Scientist: The target is a bacterial polymerase nucleotidyl transferase domain-containing protein: MQPLFGLRTEELDIIRGILETAGPELERVAVFGSRAQGNYRPNSDLDLVLYGPLDEKSADRLWTLFQESPLPFSVDVKRYSAIVYLPLRQHIDQVAKPLFVHSAEGWVAEHDPDAAGAYHD

The starting nanobody, numbered sequentially along its chain, is: ELQLVESGGGLVQAGGSLTVSCAASGRLSDLYFMGWSRQAPGKERELVAVIITDVGIYYADTVKGRFTISRDNAKNTLYLQMNSLKPEDTAMYYCAALTSSIGGGFYWGQGTQVTVSG

The predicted pose of the binder on its target:
């Protein structure tokens, strides 16, 4: 059974906990790069794009928390609103796959219907 | 600011048992993540065991069945009971925690050395 973007359950829980520190201006998070495209190893970087009106300071704080965390891979974050180079923005629009969306009940995982296999839990 | 202080490390024979402790300066009930990582000389840091509040407990495959994480909220103390110790368990053991509030952060202790001989 292939985990979501190659992430173990405890890794997803750690990521969710870090996102909880950001407050409501961070609205949703997607994966891009190798993990979004299925071309990754367990230790590949996790590339995240952050959506919402969050500022650079908030994104930098999240990056710092990811570096301080016990995750076994590097996490890079980019604010979608800060991407001014059009080819990069278009690439992210094409390849990024949802990971979490913020709701009144906290961060909820989004299932990607194009991801491999439906699971019965 | 949350402070974490590990204790209880020492020298133990292979096959033996040891409990390490992590005292917190704040309430454990305010934490989302609390857990243990370890680092042996020349090796990368490894997550050993973690409690995720209201979710569950996770162990690294290398320690599952031998190590038990627990907490005592009244004493603000996190424990790692290590049984059937092996020389490859030799490492500096670090306590880590993540607060669950907006503006929260990760906090790490200074570590306690566990050395398994034999």
């Amino acid at each position: 059974m292939q985990p979501l973007f190659g992430l173990r359950t405890e890794e997803l829980d750690i990521i969710r906990g870090i996102l909880e520190t950001a407050g409501p201006e961070l609205e949703r998070v997607a994966v891009f790069g190798s993990r979004a495209q299925g071309n990754y190893r367990p230790n590949s970087d996790l590339d995240l794009v952050l959506y919402g009106p969050l500022d650079e300071k908030s994104a930098d704080r999240l990056w710092t928390l990811f570096q301080e965390s016990p995750l076994p891979f590097s996490v890079d974050v980019k604010r979608y609103s800060a991407i001014v180079y059009l080819p990069l923005r278009q690439h992210i629009d094409q390849v990024a796959k949802p990971l979490f969306v913020h709701s009144a009940e906290g961060w909820v995982a989004e299932h990607d219907p194009d991801a491999a296999g439906a699971y019965h839990d | 600011e949350l402070q974490l202080v590990e204790s209880g490390g020492g020298l133990v024979q292979a096959g033996g048992s040891l409990t390490v402790s992590c005292a917190a300066s704040g309430r454990l009930s305010d934490l989302y993540f609390m857990g243990w990582s370890r680092q042996a000389p020349g090796k990368e840091r490894e997550l050993v065991a973690v409690i995720i509040t209201d979710v569950g407990i996770y162990y690294a495959d290398t320690v599952k069945g031998r190590f038990t994480i627990s907490r005592d909220n009244a004493k603000n103390t996190l424990y790692l009971q290590m049984n059937s110790l092996k020389p490859e368990d030799t490492a500096m053991y670090y306590c880590a925690a993540l607060t669950s509030s907006i503006g929260g952060g990760f906090y790490w202790g200074q570590g306690t050395q566990v050395t398994v001989s034999g």

Colleague: All structures and outcomes here are computed predictions rather than measurements, and real binding may differ.

Scientist: Suppose we change binder Ser101 to Gly. What happens to binding?

Colleague: Predicted binding increases, making this the current lead. In CDR3, serine only grazes target Thr21, while glycine grazes both Glu20 and Thr21. Such faint contacts explain little, though glycine's flexibility may help the loop settle.

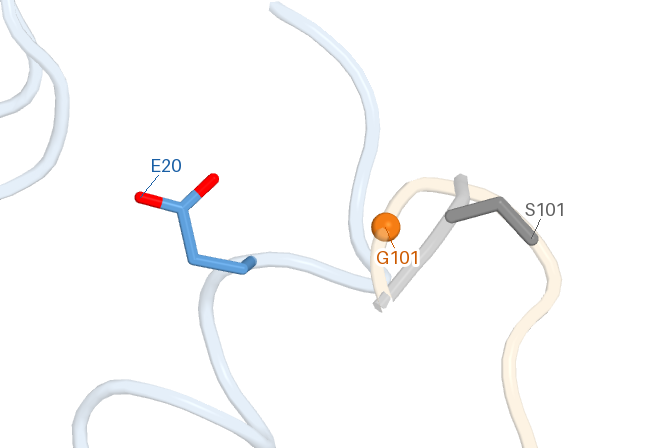
Ser101 to Gly, with the old side chain gray, the new residue orange and target Glu20 blue. Here and below, any dashes link polar atoms that lie close in one sampled model; a bond that most other predictions lack is treated as absent in the text.

Scientist: Is Gly103 to Ala a neutral change?

Colleague: No, it's predicted to be detrimental, so glycine stays. Either CDR3 residue uses its backbone to hydrogen-bond with target Arg61 and the backbone of target Thr21, so the contacts don't explain the loss.

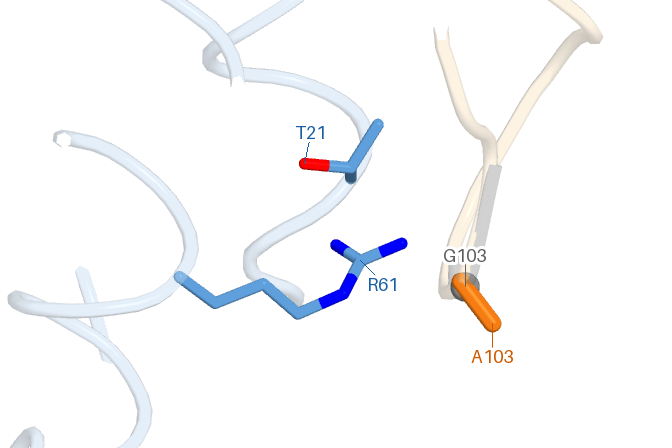
Gly103 to Ala, with target Thr21 and Arg61.

Scientist: Should Phe106 to Tyr be considered a downgrade?

Colleague: Yes, a large predicted downgrade. This CDR3 phenylalanine rests against target Ile18, Glu68, Ser69 and Pro70, whereas the tyrosine candidate cannot be placed reliably. Its added hydroxyl may be costly to bury in that partly greasy patch.

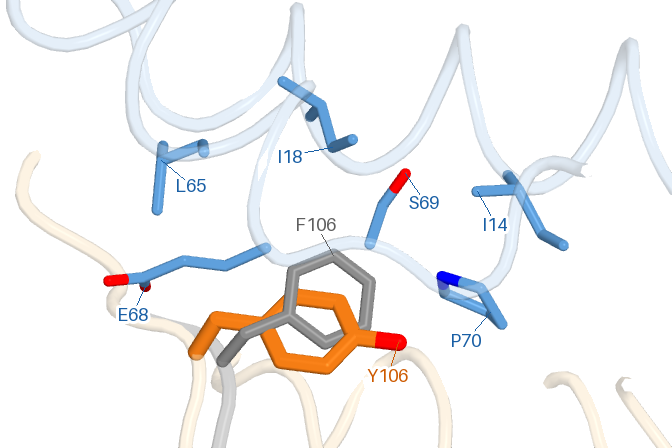
Phe106 to Tyr, with target Ile18, Glu68, Ser69 and Pro70.

Scientist: With Tyr58 to His, Gly105 to Arg and Phe106 to Ile, is binding tighter or looser?

Colleague: Much tighter in the prediction, and all three enter the current lead. In CDR2, His58 preserves tyrosine's packing against target Thr9 and Glu10 and its hydrogen bond to Asp13. In CDR3, Arg105, like glycine, only brushes target Arg61 and Leu65. Ile106 trades target Pro70 for Leu65 while keeping the other contacts. Its branched shape may fit better, but no single substitution can take the credit.

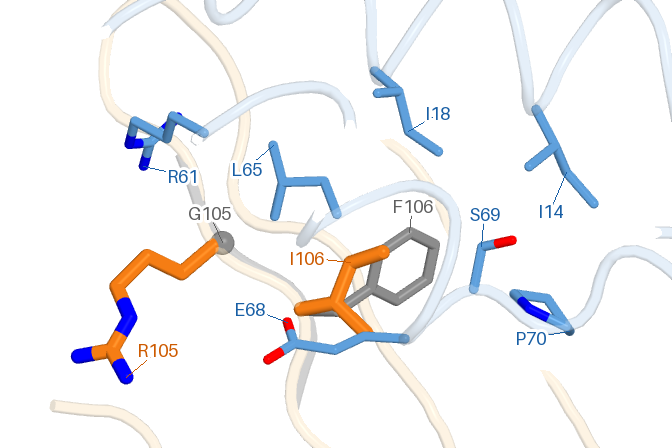
Phe106 to Ile and Gly105 to Arg, with target Ile18, Arg61, Leu65 and Pro70.

Scientist: How would you classify Tyr32 to Glu, Tyr59 to Phe and Ile106 to Val together?

Colleague: Strongly detrimental to modelled affinity, with no dependable bound structure. Tyr32 in CDR1 lies against target Asp13 and Gly17 and hydrogen-bonds to the Asp13 backbone, while Tyr59 in CDR2 just skims target Arg8. Glutamate might repel that aspartate, and valine might underfill the space at binder position 106.

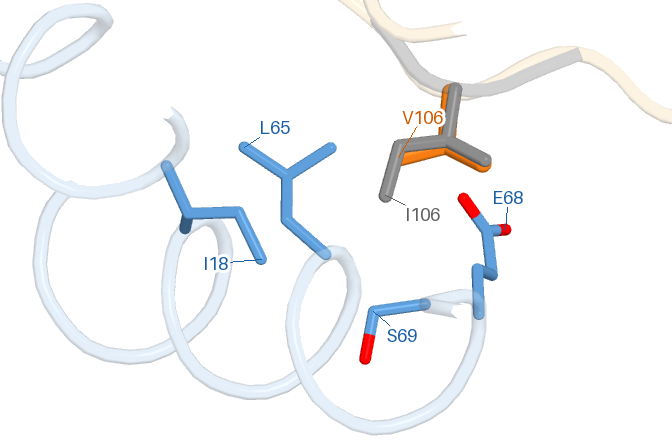
Ile106 to Val, with target Ile18, Leu65, Glu68 and Ser69.

Scientist: What happens if we introduce Phe33 to Trp?

Colleague: Predicted binding increases, and this becomes the current lead. The CDR1 ring still meets target Ile14 and Pro70, and tryptophan's ring NH adds a hydrogen bond to the Ile14 backbone. Binder Tyr32 gains packing against target Glu20 but loses its Asp13 contacts, and framework Arg45 loses its bond to the backbone of target Ser69. The gains apparently outweigh the losses.

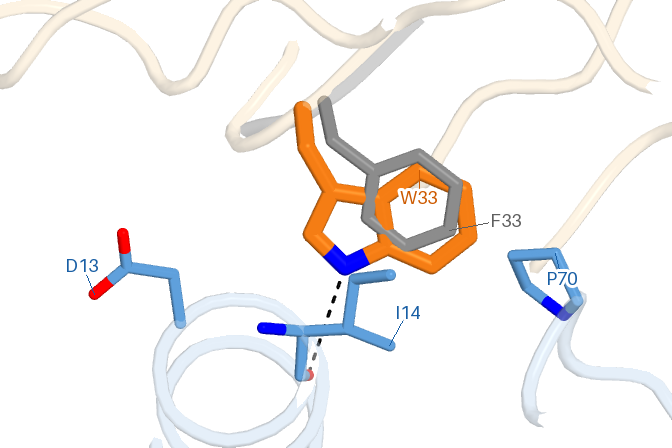
Phe33 to Trp, with target Asp13, Ile14 and Pro70.

Scientist: Is Ile102 to Tyr neutral for binding?

Colleague: Yes, about neutral as computed, so isoleucine stays. This CDR3 residue sits against target Gly23, and tyrosine also reaches Ala22 without evident benefit.

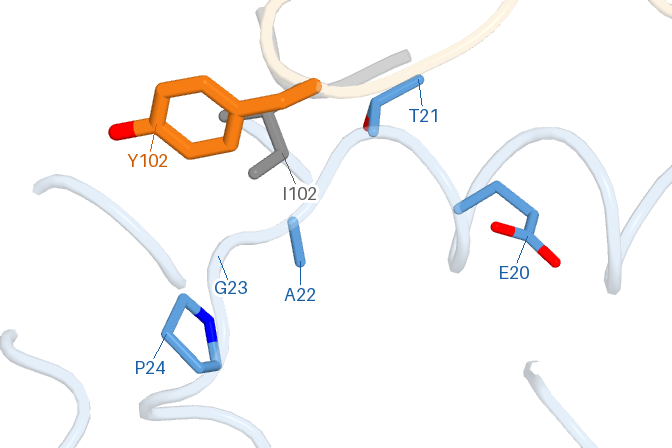
Ile102 to Tyr, with target Ala22 and Gly23.

Scientist: Is combining Tyr32 to Leu, Gly103 to Ser and Ile106 to Leu a downgrade?

Colleague: Yes, a steep one in the prediction. In the current lead, Tyr32 hydrogen-bonds to target Arg16 and lies against Gly17 and Glu20; leucine keeps only Gly17. Binder Ser103 preserves the backbone bond to target Thr21, but binder Leu106 loses target Ile18 and Leu65. Either set of lost contacts could be responsible.

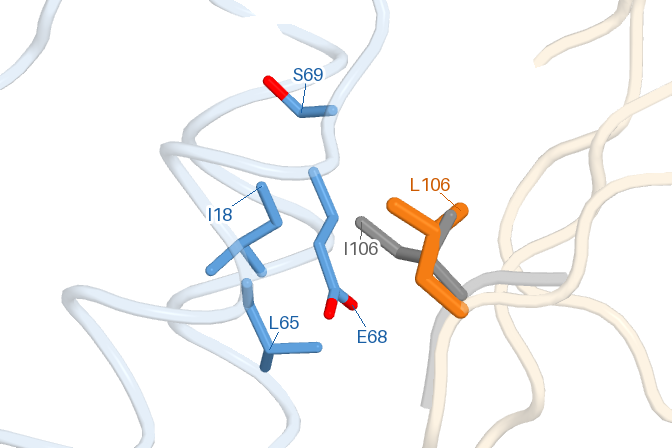
Ile106 to Leu, with target Ile18, Leu65, Glu68 and Ser69.

Scientist: Does the Gly104 to Trp candidate bind more tightly or more loosely?

Colleague: It's expected to bind far more loosely. This CDR3 glycine's backbone hydrogen-bonds to target Arg61, and with tryptophan no convincing complex emerges. The loop may lack room for so large a ring.

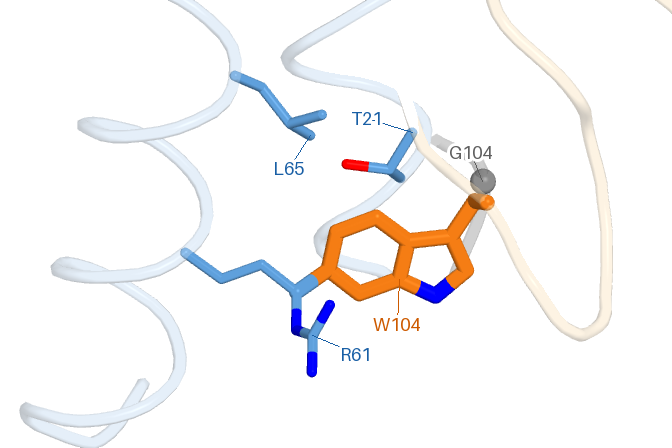
Gly104 to Trp, with target Thr21, Arg61 and Leu65.

Scientist: Ile52 to Arg, Gly101 to Asn and Ile106 to Arg: enhancing, neutral or detrimental?

Colleague: Severely detrimental to predicted affinity, and the new contacts are uncertain. Ile52 in CDR2 leans on target Asp13, while binder Gly101 is peripheral. Arginine at 106 would bring a charge toward target Ile18 and Leu65, a plausible cost that this candidate doesn't isolate.

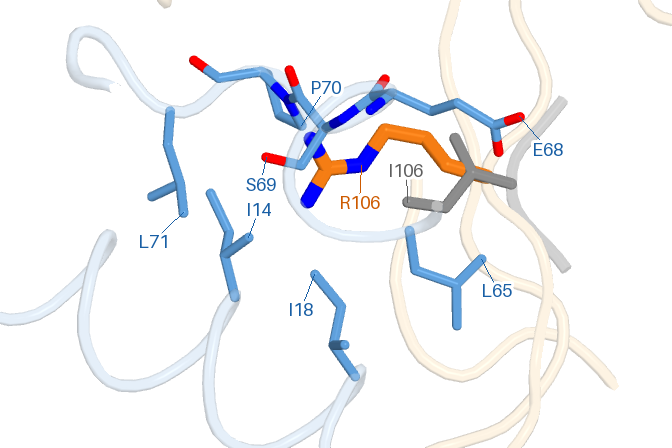
Ile106 to Arg, laid onto the current lead's pose, with target Ile18, Leu65 and Glu68.

Scientist: What happens with Tyr32 to Lys, Gly103 to Trp and Gly104 to Thr?

Colleague: Computed binding falls sharply, leaving no trustworthy placement. Lysine could repel target Arg16, tyrosine's hydrogen-bond partner, and replacing both glycines could distort the backbone that bonds to target Thr21 and Arg61.

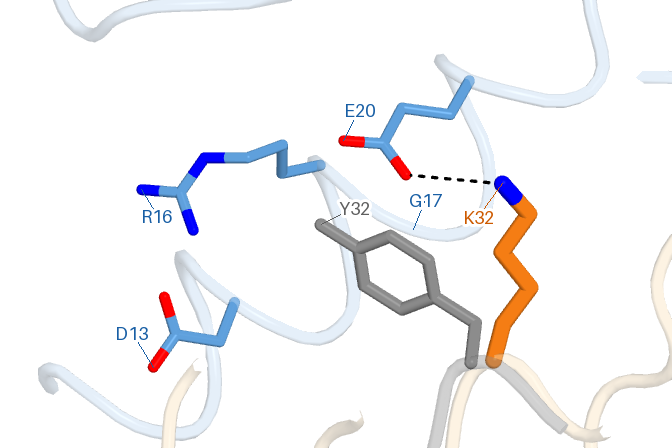
Tyr32 to Lys, with target Asp13, Arg16, Gly17 and Glu20.

Scientist: Is His58 to Asn a neutral substitution?

Colleague: No, it's predicted to be highly detrimental. Both residues contact target Thr9 and Glu10 and hydrogen-bond to Asp13, so the contacts leave this unexplained. A ring, which histidine and tyrosine share, may cover that surface better.

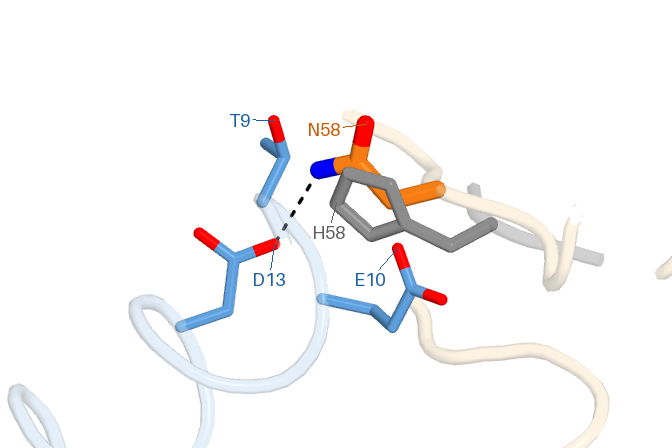
His58 to Asn, with target Thr9, Glu10 and Asp13.

Scientist: Would Tyr32 to Ser, Gly101 to Gln and Gly104 to Ile count as a downgrade?

Colleague: Yes, a major predicted downgrade, with no clear bound arrangement. Serine is probably too short to replace tyrosine against target Arg16 and Glu20, and isoleucine may disturb the backbone bond to target Arg61. Glutamine's share, at the interface edge, is unknown.

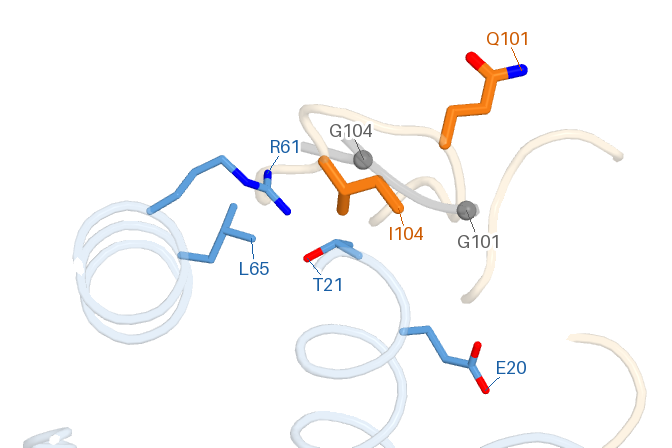
Gly104 to Ile and Gly101 to Gln, laid onto the current lead's pose, with target Glu20, Thr21 and Arg61.

Scientist: Do Val55 to Glu, Leu98 to Tyr and Gly101 to Gln tighten or loosen binding?

Colleague: They loosen it greatly as modelled, and the complex is unresolved. Leu98 in CDR3 nestles against target Gly17 and Ile18, where tyrosine may be too bulky. Val55 in CDR2 lightly touches target Asp13 and Arg16, so glutamate would face both charges. The three effects can't be separated.

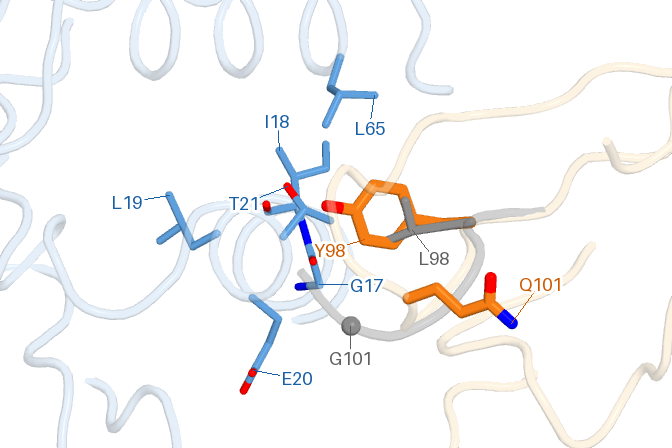
Leu98 to Tyr and Gly101 to Gln, laid onto the current lead's pose, with target Gly17, Ile18, Glu20 and Thr21.

Scientist: How would you classify Tyr32 to Trp?

Colleague: Detrimental to predicted affinity. Tryptophan lies against target Arg16 and Gly17 and bonds to the Asp13 backbone, but gives up the Arg16 hydrogen bond and Glu20 contact. Binder Trp33 also loses its bond to target Ile14, suggesting that the larger ring shifts its neighbor.

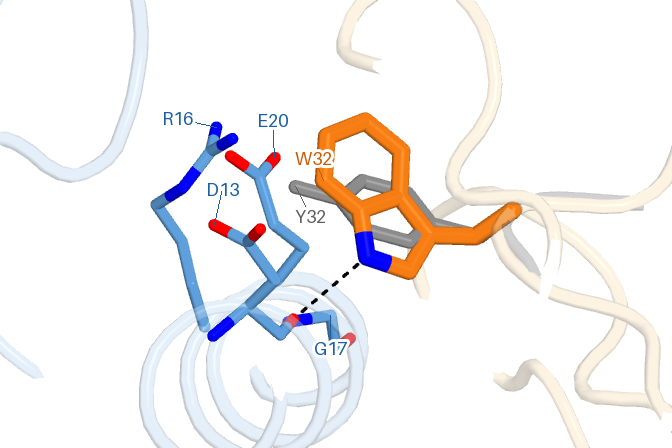
Tyr32 to Trp, with target Asp13, Arg16, Gly17 and Glu20.

Scientist: Suppose we introduce Leu98 to Met, Gly104 to Ala and Arg105 to Tyr. What happens?

Colleague: Expected binding drops substantially. Binder positions 98 and 104 keep their contacts, and Tyr105 meets target Leu65 more fully than arginine does. However, the binder loses the Trp33 and Gly103 hydrogen bonds and the Ile102 packing, so the damage may be indirect.

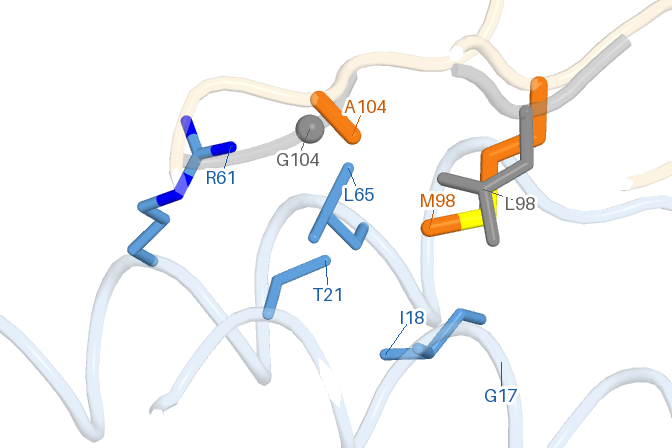
Leu98 to Met and Gly104 to Ala, with target Gly17, Ile18 and Arg61.

Scientist: Are Leu98 to Ile, Ile102 to Met and Ile106 to Arg neutral together?

Colleague: No, they're predicted to be very detrimental, with no reliable fit. All three alter CDR3 packing, which covers target Gly17, Ile18, Gly23 and Leu65. Burying arginine is again a suspect, though the other substitutions may contribute.

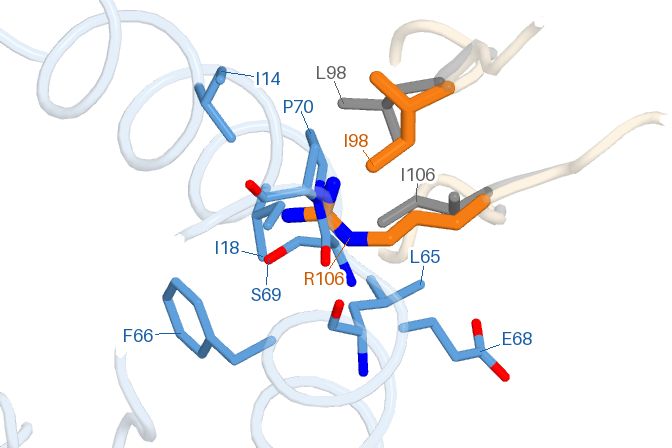
Ile106 to Arg and Leu98 to Ile, laid onto the current lead's pose, with target Ile18, Leu65 and Glu68.

Scientist: Which candidate ranks highest overall?

Colleague: The one carrying Phe33 to Trp, Tyr58 to His, Ser101 to Gly, Gly105 to Arg and Phe106 to Ile. It has a confidently modelled interface and is predicted to bind far better than the start: ELQLVESGGGLVQAGGSLTVSCAASGRLSDLYWMGWSRQAPGKERELVAVIITDVGIHYADTVKGRFTISRDNAKNTLYLQMNSLKPEDTAMYYCAALTSGIGGRIYWGQGTQVTVSG

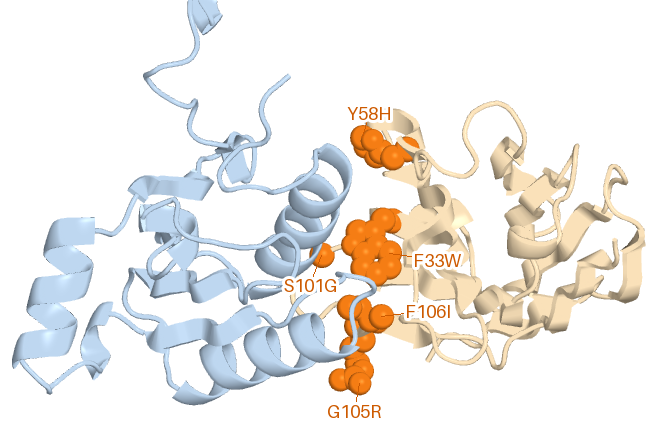
The final complex, with the target pale blue, the binder pale orange and side chains that differ from the start as orange spheres.

Scientist: What does this target want from a binder?

Colleague: The predictions favor closely fitted nonpolar side chains against its helices, supported by hydrogen bonds. Binder Trp33 supplies both packing and a bond at target Ile14. Binder Leu98 and Ile106 cover target Ile18, though the evidence for those two comes from combined substitutions. Tyrosine is preferred at binder position 32, facing target Arg16, and a hydrogen-bonding ring such as histidine at 58, facing target Asp13. Framework Leu47 and Trp108 cover target Pro70, and framework Asp61 forms a salt bridge with target Arg8.

In CDR3, the predictions favor glycine at 101, and at 103 and 104, where the backbone makes the bonds, while 102 accepts isoleucine or tyrosine. They disfavor added bulk at 103 or 104, tryptophan at 32, asparagine at 58, and tyrosine or, less certainly, arginine at 106.